Interviewer: The starting design is an antibody Fv against a ferric uptake regulator family protein from Butyrivibrio.

The target sequence is: MSNEFVISLLKDKGFRITKQRKLIIDIILSSDGASCKEIYHKVSAKDKTVGSATVYRMIRLLEDIGVLKHVDMIALQGR

The starting design is: VH: QVQLVQSGAEVKKPGASVKVSCKASGYTFTNSNIHWVRQAPGQGLEWMGYILIGFGTTKYNEKFRGKATMTSDTSASTAYMELSSLRSDDTAVYYCARSPILRTALDYWGQGTTVTVSS VL: DIVMTQSPSTLSASVGDRVTITCKASQDIFDMLAWYQQKPGKAPKLLISDAFTLQSGVPSRFSGSGSGTEFTLTISSLQPDDFATYFCQQDAYSSITFGQGTKLEIK

Computed backbone of the complex, before any changes:
Amino acid sequence: MSNEFVISLLKDKGFRITKQRKLIIDIILSSDGASCKEIYHKVSAKDKTVGSATVYRMIRLLEDIGVLKHVDMIALQGR
Amino acid sequence: QVQLVQSGAEVKKPGASVKVSCKASGYTFTNSNIHWVRQAPGQGLEWMGYILIGFGTTKYNEKFRGKATMTSDTSASTAYMELSSLRSDDTAVYYCARSPILRTALDYWGQGTTVTVSS
Amino acid sequence: DIVMTQSPSTLSASVGDRVTITCKASQDIFDMLAWYQQKPGKAPKLLISDAFTLQSGVPSRFSGSGSGTEFTLTISSLQPDDFATYFCQQDAYSSITFGQGTKLEIK
Repeated sequence: MSNEFVISLLKDKGFRITKQRKLIIDIILSSDGASCKEIYHKVSAKDKTVGSATVYRMIRLLEDIGVLKHVDMIALQGR
Repeated sequence: QVQLVQSGAEVKKPGASVKVSCKASGYTFTNSNIHWVRQAPGQGLEWMGYILIGFGTTKYNEKFRGKATMTSDTSASTAYMELSSLRSDDTAVYYCARSPILRTALDYWGQGTTVTVSS
Repeated sequence: DIVMTQSPSTLSASVGDRVTITCKASQDIFDMLAWYQQKPGKAPKLLISDAFTLQSGVPSRFSGSGSGTEFTLTISSLQPDDFATYFCQQDAYSSITFGQGTKLEIK
């Protein structure tokens, strides 16, 4: 699913896409298989002013609208 | 001024269902989540789930999946929660509460709806 | 699910006292914690979001601190209006959980 399509979908529902929110969305959509923590570290590396809460809430929003699936699973395997 | 007004108290017999309403005013309804939180007599707060109003999608606490059904009517700025197969331990006050999209805190709450289930 | 544990469960204090309520998360929740006040027969009222952000209209005697797994709510000089039950709440993960509550009673 393209970044452009996701941003357009959110705008159509009245969400304001700031420069900061766009950065977060772009990093999320380029980080298939990453954990929420890994995504936060990538965002923080590019914009130190972004708090963890902002990143995690964006991940939840994108999951709720079907753009991504929850990738944070507890795997009780040997390690 | 943001306001959430819930429907009135209900008394039900076991096995019945109930539908609680939560009418929102004073803000853009479609740009919010509406959460449902229950509080049994003398007990703490228990999150039941939310509905993302703009998209109509729901997230349930797994404890209440199949028990609670959350819907909305955006033209009426109203959220609903239906509880099915009521039991006496469903007796509680049920609150609706708002969170703005991309914020976590429940910044405005309805007055609560008391549901009493007794035989 | 993330377990939120408050301490103490009941706190007796006098007007003018400084009180501290602790909330502990079973996992790292960063700063994604809110505090609520509830009086008997009333809906909860949001006091603090994001661990330390005071909501509009909440008196400055309330403050929050902490990050990670341990958080505190402090009332610097207790007033009669502050006798209530207090709840913490996290939403760092897929489900939202509340602490069990702390009842603040007059001594």

How does it sit on the target?

Designer: Every structure and outcome here is predicted by a model, not measured in an experiment. Numbering runs sequentially along each chain.

Heavy-chain Phe55, Ile101 and Leu102 cover a largely hydrophobic patch that includes target Phe15, Met58, Leu61 and Ile65. Light-chain Phe30 and Met32 lie against target Tyr56, while light-chain Asp50 and Asp91 form salt bridges with target Arg57 and Arg60, respectively.

Interviewer: The first round is heavy-chain Leu102→Trp + light-chain Asp50→Gln. The leucine touches target Arg21, Arg57, Met58 and Leu61, and the aspartate pairs with Arg57. What happens?

Designer: The pair is predicted to be tolerated, without gain, so the start remains the working design. Tryptophan reaches target Phe15 but leaves Arg57 and Leu61, and glutamine only grazes Arg57. Gains and losses may cancel.

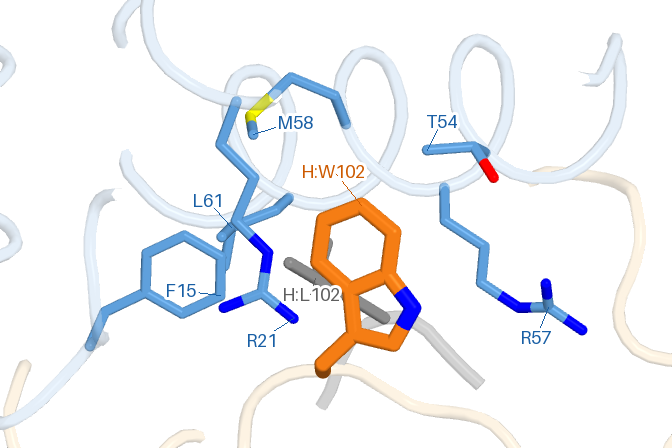
Heavy-chain Leu102→Trp, with the old side chain gray, the new one orange, and target residues including Phe15, Arg21 and Met58 blue. Dashes in these pictures mark polar contacts in a single prediction; the text counts only contacts that most of the models share.

Interviewer: What about heavy-chain Ile34→Met + light-chain Ala92→Leu? The isoleucine has no lasting target contact, and the alanine brushes target Arg60.

Designer: It scores level with the working design and is not kept. Methionine stays off the target, while leucine meets target Tyr56 and hydrogen-bonds through its backbone to Arg60. Some heavy-chain packing on target Phe15 and Leu61 disappears, perhaps offsetting that.

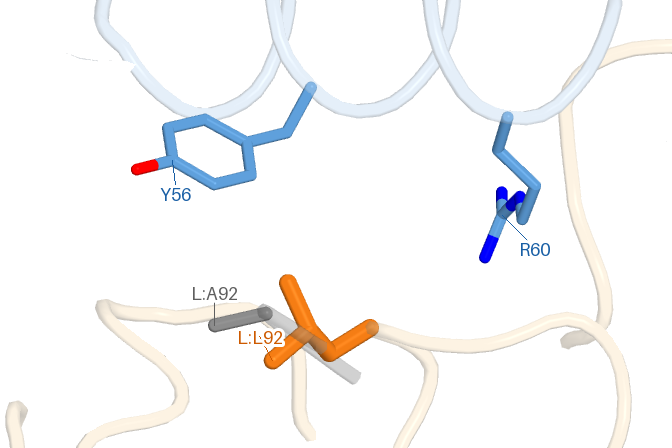
Light-chain Ala92→Leu beside target Tyr56 and Arg60.

Interviewer: Take heavy-chain Leu102→Lys + light-chain Asp91→Thr. The leucine sits on the hydrophobic patch, and the aspartate holds target Arg60 by a salt bridge and a backbone hydrogen bond.

Designer: That variant is predicted to bind more weakly, and its placement is uncertain. Burying a charge or losing the salt bridge could each be responsible.

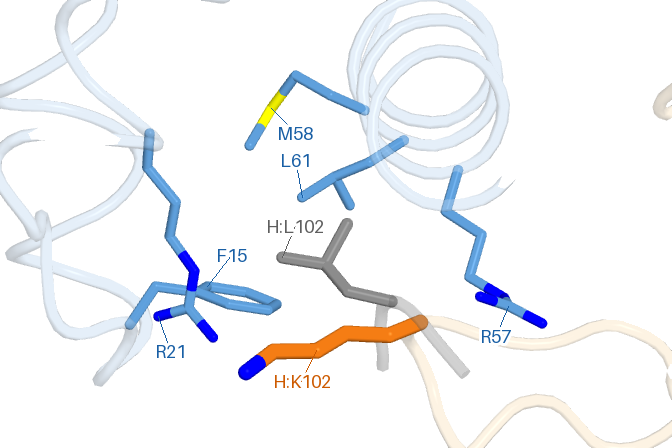
Heavy-chain Leu102→Lys with target Arg21, Met58 and Leu61.

Interviewer: And at those same contacts, heavy-chain Leu102→Trp + light-chain Asp91→Glu?

Designer: Predicted binding is about unchanged, so neither is adopted. Tryptophan rests on target Phe15, Arg21 and Arg57, while glutamate pairs with Arg57 and retains the backbone bond to Arg60. Preserving a hydrophobic residue and an acid probably makes this gentler than the previous pair.

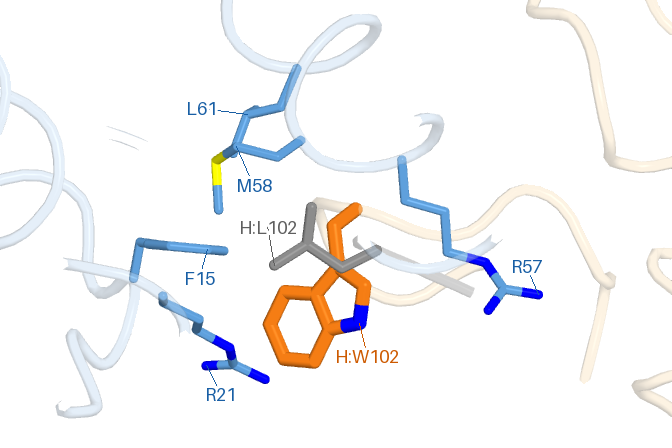
Heavy-chain Leu102→Trp among target Phe15, Arg21 and Arg57.

Interviewer: Next is heavy-chain Gly54→Gln + light-chain Tyr93→Gln. The glycine's backbone hydrogen-bonds to target Lys13, and the tyrosine skims Arg60.

Designer: This is predicted to be tolerated, and the working design stands. The heavy-chain glutamine lies against target Lys13 and Phe15 and bonds to Gly14's backbone; the light-chain one makes a backbone bond to target Arg60. Packing lost by heavy-chain Ile101 and Leu102 may balance these additions.

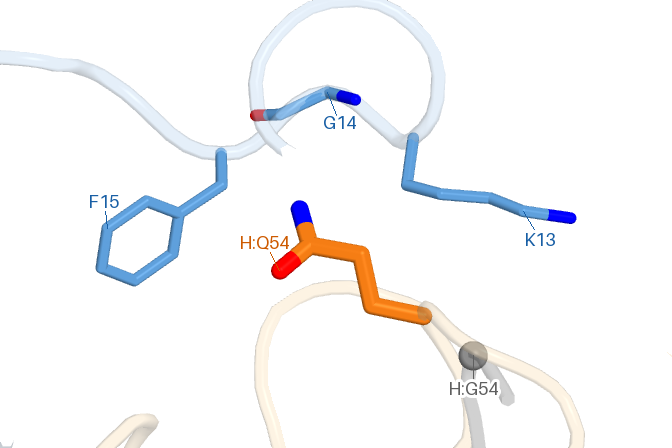
Heavy-chain Gly54→Gln by target Lys13, Gly14 and Phe15.

Interviewer: What does heavy-chain Phe55→Lys + heavy-chain Ile101→Val do? The phenylalanine touches target Leu9, Lys13, Phe15 and Ile65, and the isoleucine touches Phe15 and Leu61.

Designer: It scores far below the working design, with no reliable placement. A charge replacing the ring probably suits this hydrophobic patch poorly, though the smaller valine may contribute.

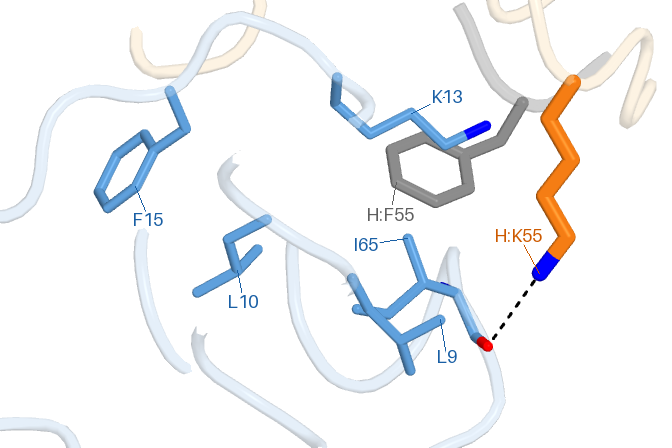
Heavy-chain Phe55→Lys with target Leu9, Lys13, Phe15 and Ile65.

Interviewer: How about heavy-chain Gly54→Leu + heavy-chain Arg103→Thr? The glycine has its backbone bond to target Lys13, and the arginine hardly reaches target Arg57.

Designer: The variant is predicted to bind more tightly and becomes the working design. Leucine covers target Lys13 and Phe15, although heavy-chain Phe55 leaves the latter, and threonine settles against target Arg57. Added nonpolar contact and less charge repulsion are both plausible causes.

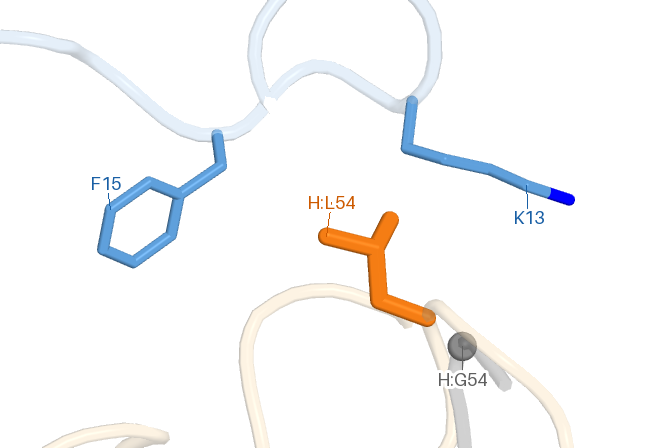
Heavy-chain Gly54→Leu beside target Lys13 and Phe15.

Interviewer: Now light-chain Asp50→Lys + light-chain Tyr93→Trp. The aspartate pairs with target Arg57, and the tyrosine brushes Arg60.

Designer: This is expected to be a weaker binder. Tryptophan reaches target Cys36, Tyr56 and His70, but lysine loses the salt bridge. Since glutamine there is tolerated in the first round, repulsion from target Arg57 may matter more than the missing bridge.

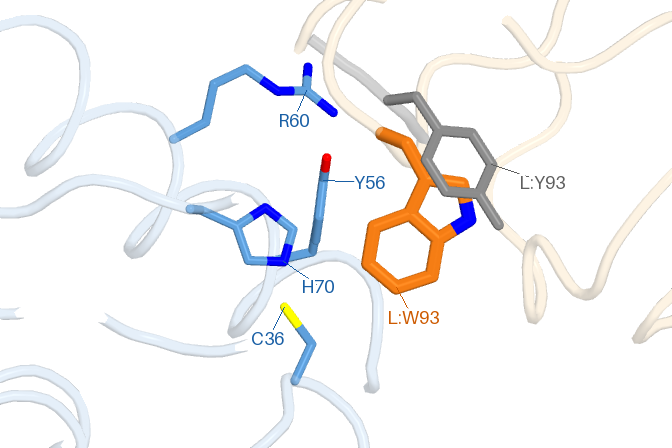
Light-chain Tyr93→Trp with target Cys36, Tyr56 and His70.

Interviewer: What of heavy-chain Phe55→Tyr + heavy-chain Thr57→Arg? The ring now touches target Leu9, Leu10, Lys13 and Ile65, and the threonine bonds to Asp64's backbone.

Designer: The pair is predicted to be severely damaging, and no dependable structure emerges. A buried hydroxyl or a bulky new charge could be at fault.

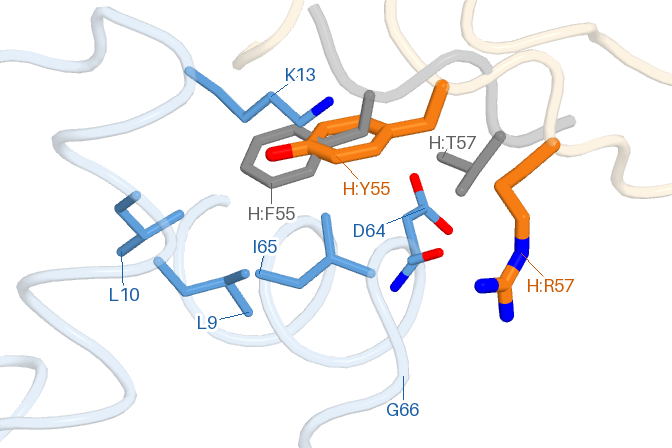
Heavy-chain Phe55→Tyr + heavy-chain Thr57→Arg near target Leu10, Asp64 and Ile65.

Interviewer: And light-chain Met32→Glu + light-chain Ala92→Leu? The methionine lies across target Ala53, Tyr56 and Arg57, and the alanine grazes Tyr56 and Arg60.

Designer: It scores below the working design. Glutamate gains a salt bridge to target Arg57 but leaves Tyr56, while leucine repeats its earlier contacts. With that leucine previously tolerated, losing methionine's packing seems the likelier cost.

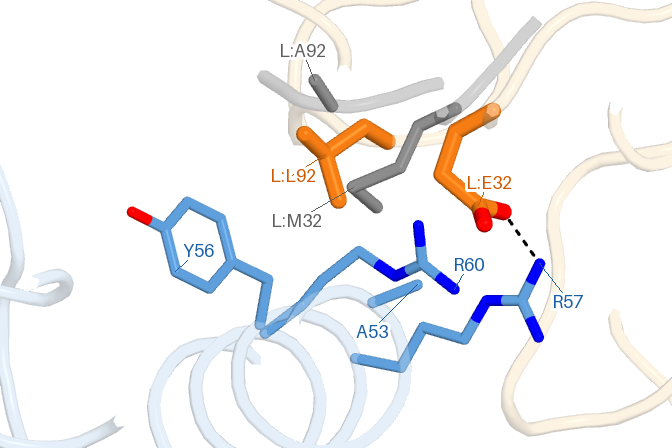
Light-chain Met32→Glu + light-chain Ala92→Leu with target Ala53, Tyr56, Arg57 and Arg60.

Interviewer: Consider heavy-chain Tyr50→Lys + heavy-chain Thr57→Val + light-chain Phe30→Tyr. The old tyrosine and threonine hydrogen-bond to target Asp64, and the phenylalanine rests on Tyr56.

Designer: Together they are predicted to be advantageous, and all enter the working design. Lysine forms a salt bridge with target Asp64, despite nearby Arg60; valine meets Ile65, and the new tyrosine stays on Tyr56. Heavy-chain Phe55 trades target Leu9 for Phe15 and Leu61. Charge pairing and packing may both help.

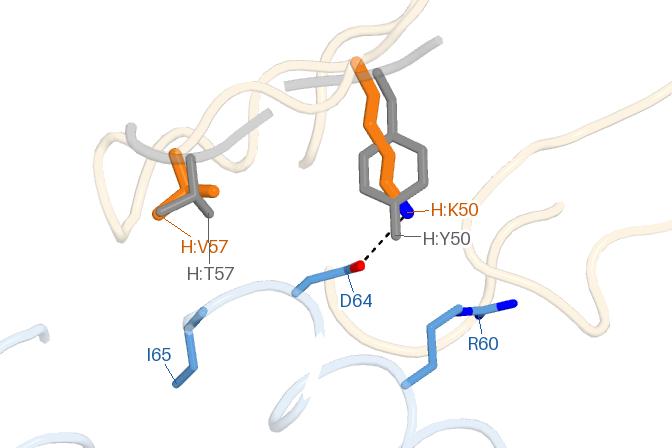
Heavy-chain Tyr50→Lys + heavy-chain Thr57→Val beside target Arg60, Asp64 and Ile65.

Interviewer: How does heavy-chain Ala105→Ile + light-chain Ala92→Leu fare? The first alanine has no stable target contact, and the second skims target Arg60.

Designer: It is expected to be a stronger binder, so both carry forward. Isoleucine just reaches target Arg57, while leucine again meets Tyr56 and bonds through its backbone to Arg60. Those leucine contacts also appear in rounds without a gain, so they do not fully explain this one.

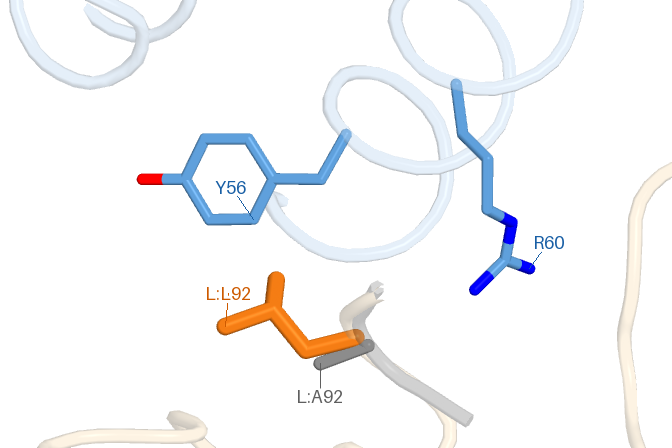
Light-chain Ala92→Leu with target Tyr56 and Arg60.

Interviewer: What about heavy-chain Lys50→Tyr + heavy-chain Leu52→Ile? The lysine pairs with target Asp64, and the leucine lightly contacts Leu61, Asp64 and Ile65.

Designer: That is predicted to bind more weakly. Tyrosine hydrogen-bonds to target Asp64, and isoleucine meets Leu61, which heavy-chain Phe55 leaves. Giving up the salt bridge is a plausible cause.

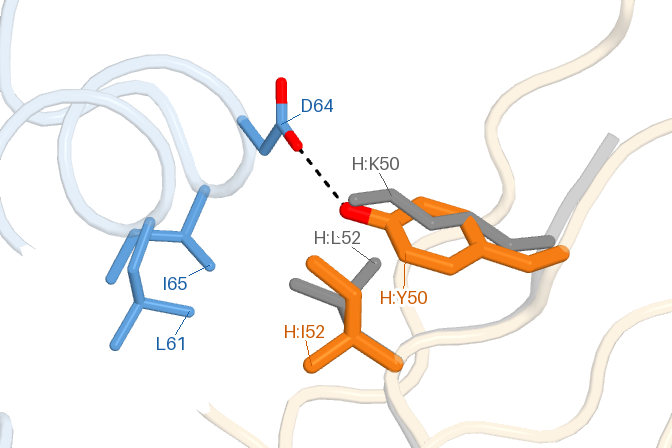
Heavy-chain Lys50→Tyr + heavy-chain Leu52→Ile near target Leu61, Asp64 and Ile65.

Interviewer: Take heavy-chain Val57→Gln + light-chain Asp31→Tyr + light-chain Asp50→Gln. The valine now only brushes target Asp64 and Ile65; the aspartates graze target Ala53 and pair with Arg57, respectively.

Designer: This is expected to be a much weaker binder. Tyrosine hydrogen-bonds to target Ser52 and Ala53's backbone, but both glutamines make only glancing contact. Losing the same salt bridge is tolerated in the first round, so reduced packing on target Phe15 and Met58 may be part of the cost here.

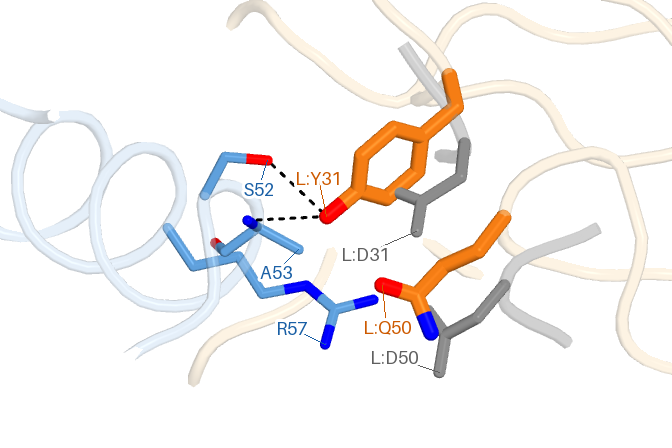
Light-chain Asp31→Tyr + light-chain Asp50→Gln with target Ser52, Ala53 and Arg57.

Interviewer: And heavy-chain Leu52→Met + light-chain Tyr93→Asp? The leucine skims target Leu61, Asp64 and Ile65, and the tyrosine skims Arg60.

Designer: It scores about the same and is not kept. Methionine leans on target Asp64, while aspartate forms no salt bridge with Arg60. Both positions seem peripheral.

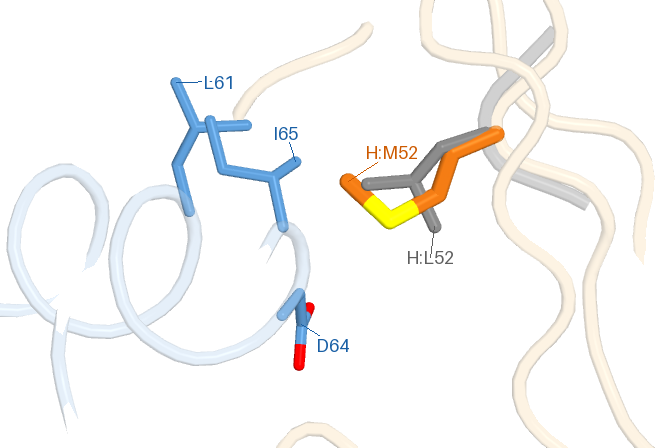
Heavy-chain Leu52→Met by target Leu61, Asp64 and Ile65.

Interviewer: At those same glancing contacts, what does heavy-chain Leu52→Ile + light-chain Tyr93→Leu do?

Designer: It is predicted to be tolerated, leaving the working design unchanged. Isoleucine rests on target Asp64, and leucine hardly reaches Arg60. This suggests that the earlier decline with this isoleucine comes from removing heavy-chain Lys50.

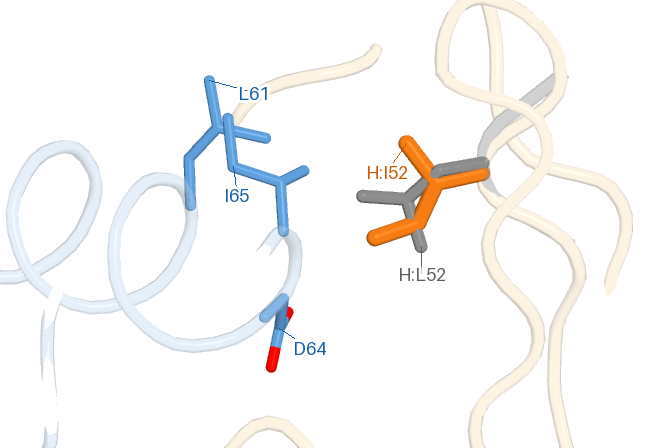
Heavy-chain Leu52→Ile by target Leu61, Asp64 and Ile65.

Interviewer: Next is heavy-chain Leu102→Gln + light-chain Ser94→Tyr. The leucine covers target Phe15, Arg57, Met58 and Leu61, with a backbone bond to Arg60; the serine touches Arg60 and hydrogen-bonds to Asp64.

Designer: The pair is predicted to be damaging. Glutamine bonds to target Arg21 but leaves Arg57, Met58 and Leu61, and tyrosine loses the Asp64 bond. Either loss could matter.

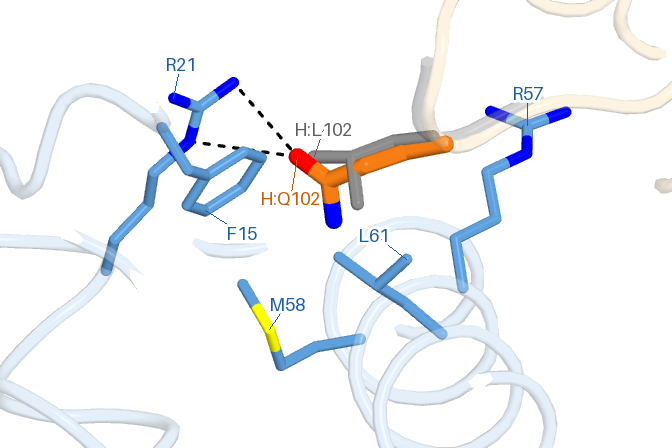
Heavy-chain Leu102→Gln among target Phe15, Arg21, Met58 and Leu61.

Interviewer: How about heavy-chain Phe55→Val + light-chain Met32→Asp? The ring touches target Leu10, Lys13, Phe15, Leu61 and Ile65, and the methionine spans Ala53, Tyr56 and Arg57.

Designer: It scores far below the working design and cannot be placed reliably. Shortening both side chains probably removes packing from both sides of the interface.

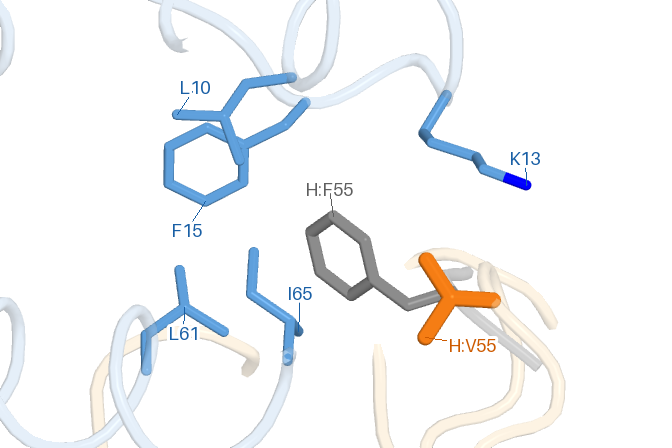
Heavy-chain Phe55→Val, laid onto the working design's pose, with target Leu10, Phe15, Leu61 and Ile65.

Interviewer: Which design comes out best overall?

Designer: The one carrying heavy-chain Tyr50→Lys + Gly54→Leu + Thr57→Val + Arg103→Thr + Ala105→Ile and light-chain Phe30→Tyr + Ala92→Leu. It is predicted to bind far more tightly than the start, with a confidently modelled interface.

Its sequence is: VH: QVQLVQSGAEVKKPGASVKVSCKASGYTFTNSNIHWVRQAPGQGLEWMGKILILFGVTKYNEKFRGKATMTSDTSASTAYMELSSLRSDDTAVYYCARSPILTTILDYWGQGTTVTVSS VL: DIVMTQSPSTLSASVGDRVTITCKASQDIYDMLAWYQQKPGKAPKLLISDAFTLQSGVPSRFSGSGSGTEFTLTISSLQPDDFATYFCQQDLYSSITFGQGTKLEIK

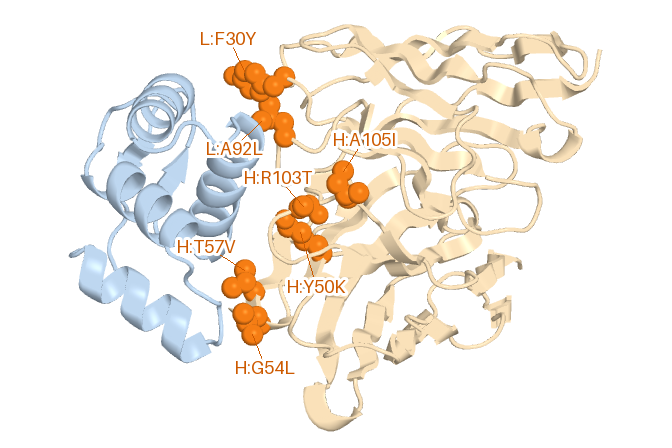
The whole final complex, with the target pale blue, the binder pale orange and side chains that differ from the start as orange spheres.

Interviewer: What does this target want from a binder?

Designer: The predictions favor hydrophobic cover around target Phe15, Met58, Leu61 and Ile65, supplied by heavy-chain Leu54, Phe55, Ile101 and Leu102. Target Tyr56 similarly suits aromatic or nonpolar partners, here light-chain Tyr30, Met32 and Leu92. Around that packing, the predictions favor complementary charges: acids at light-chain 50 and 91 for target Arg57 and Arg60, and heavy-chain Lys50, joined by a hydrogen bond from light-chain Ser94, for target Asp64.

They disfavor replacing heavy-chain Phe55, or placing a polar or charged residue at heavy-chain 102, an acid at light-chain 32 or a positive charge at light-chain 50. These are inferences from substitutions made in combination, but they suggest that a new polar bond seldom repays lost hydrophobic packing on this surface.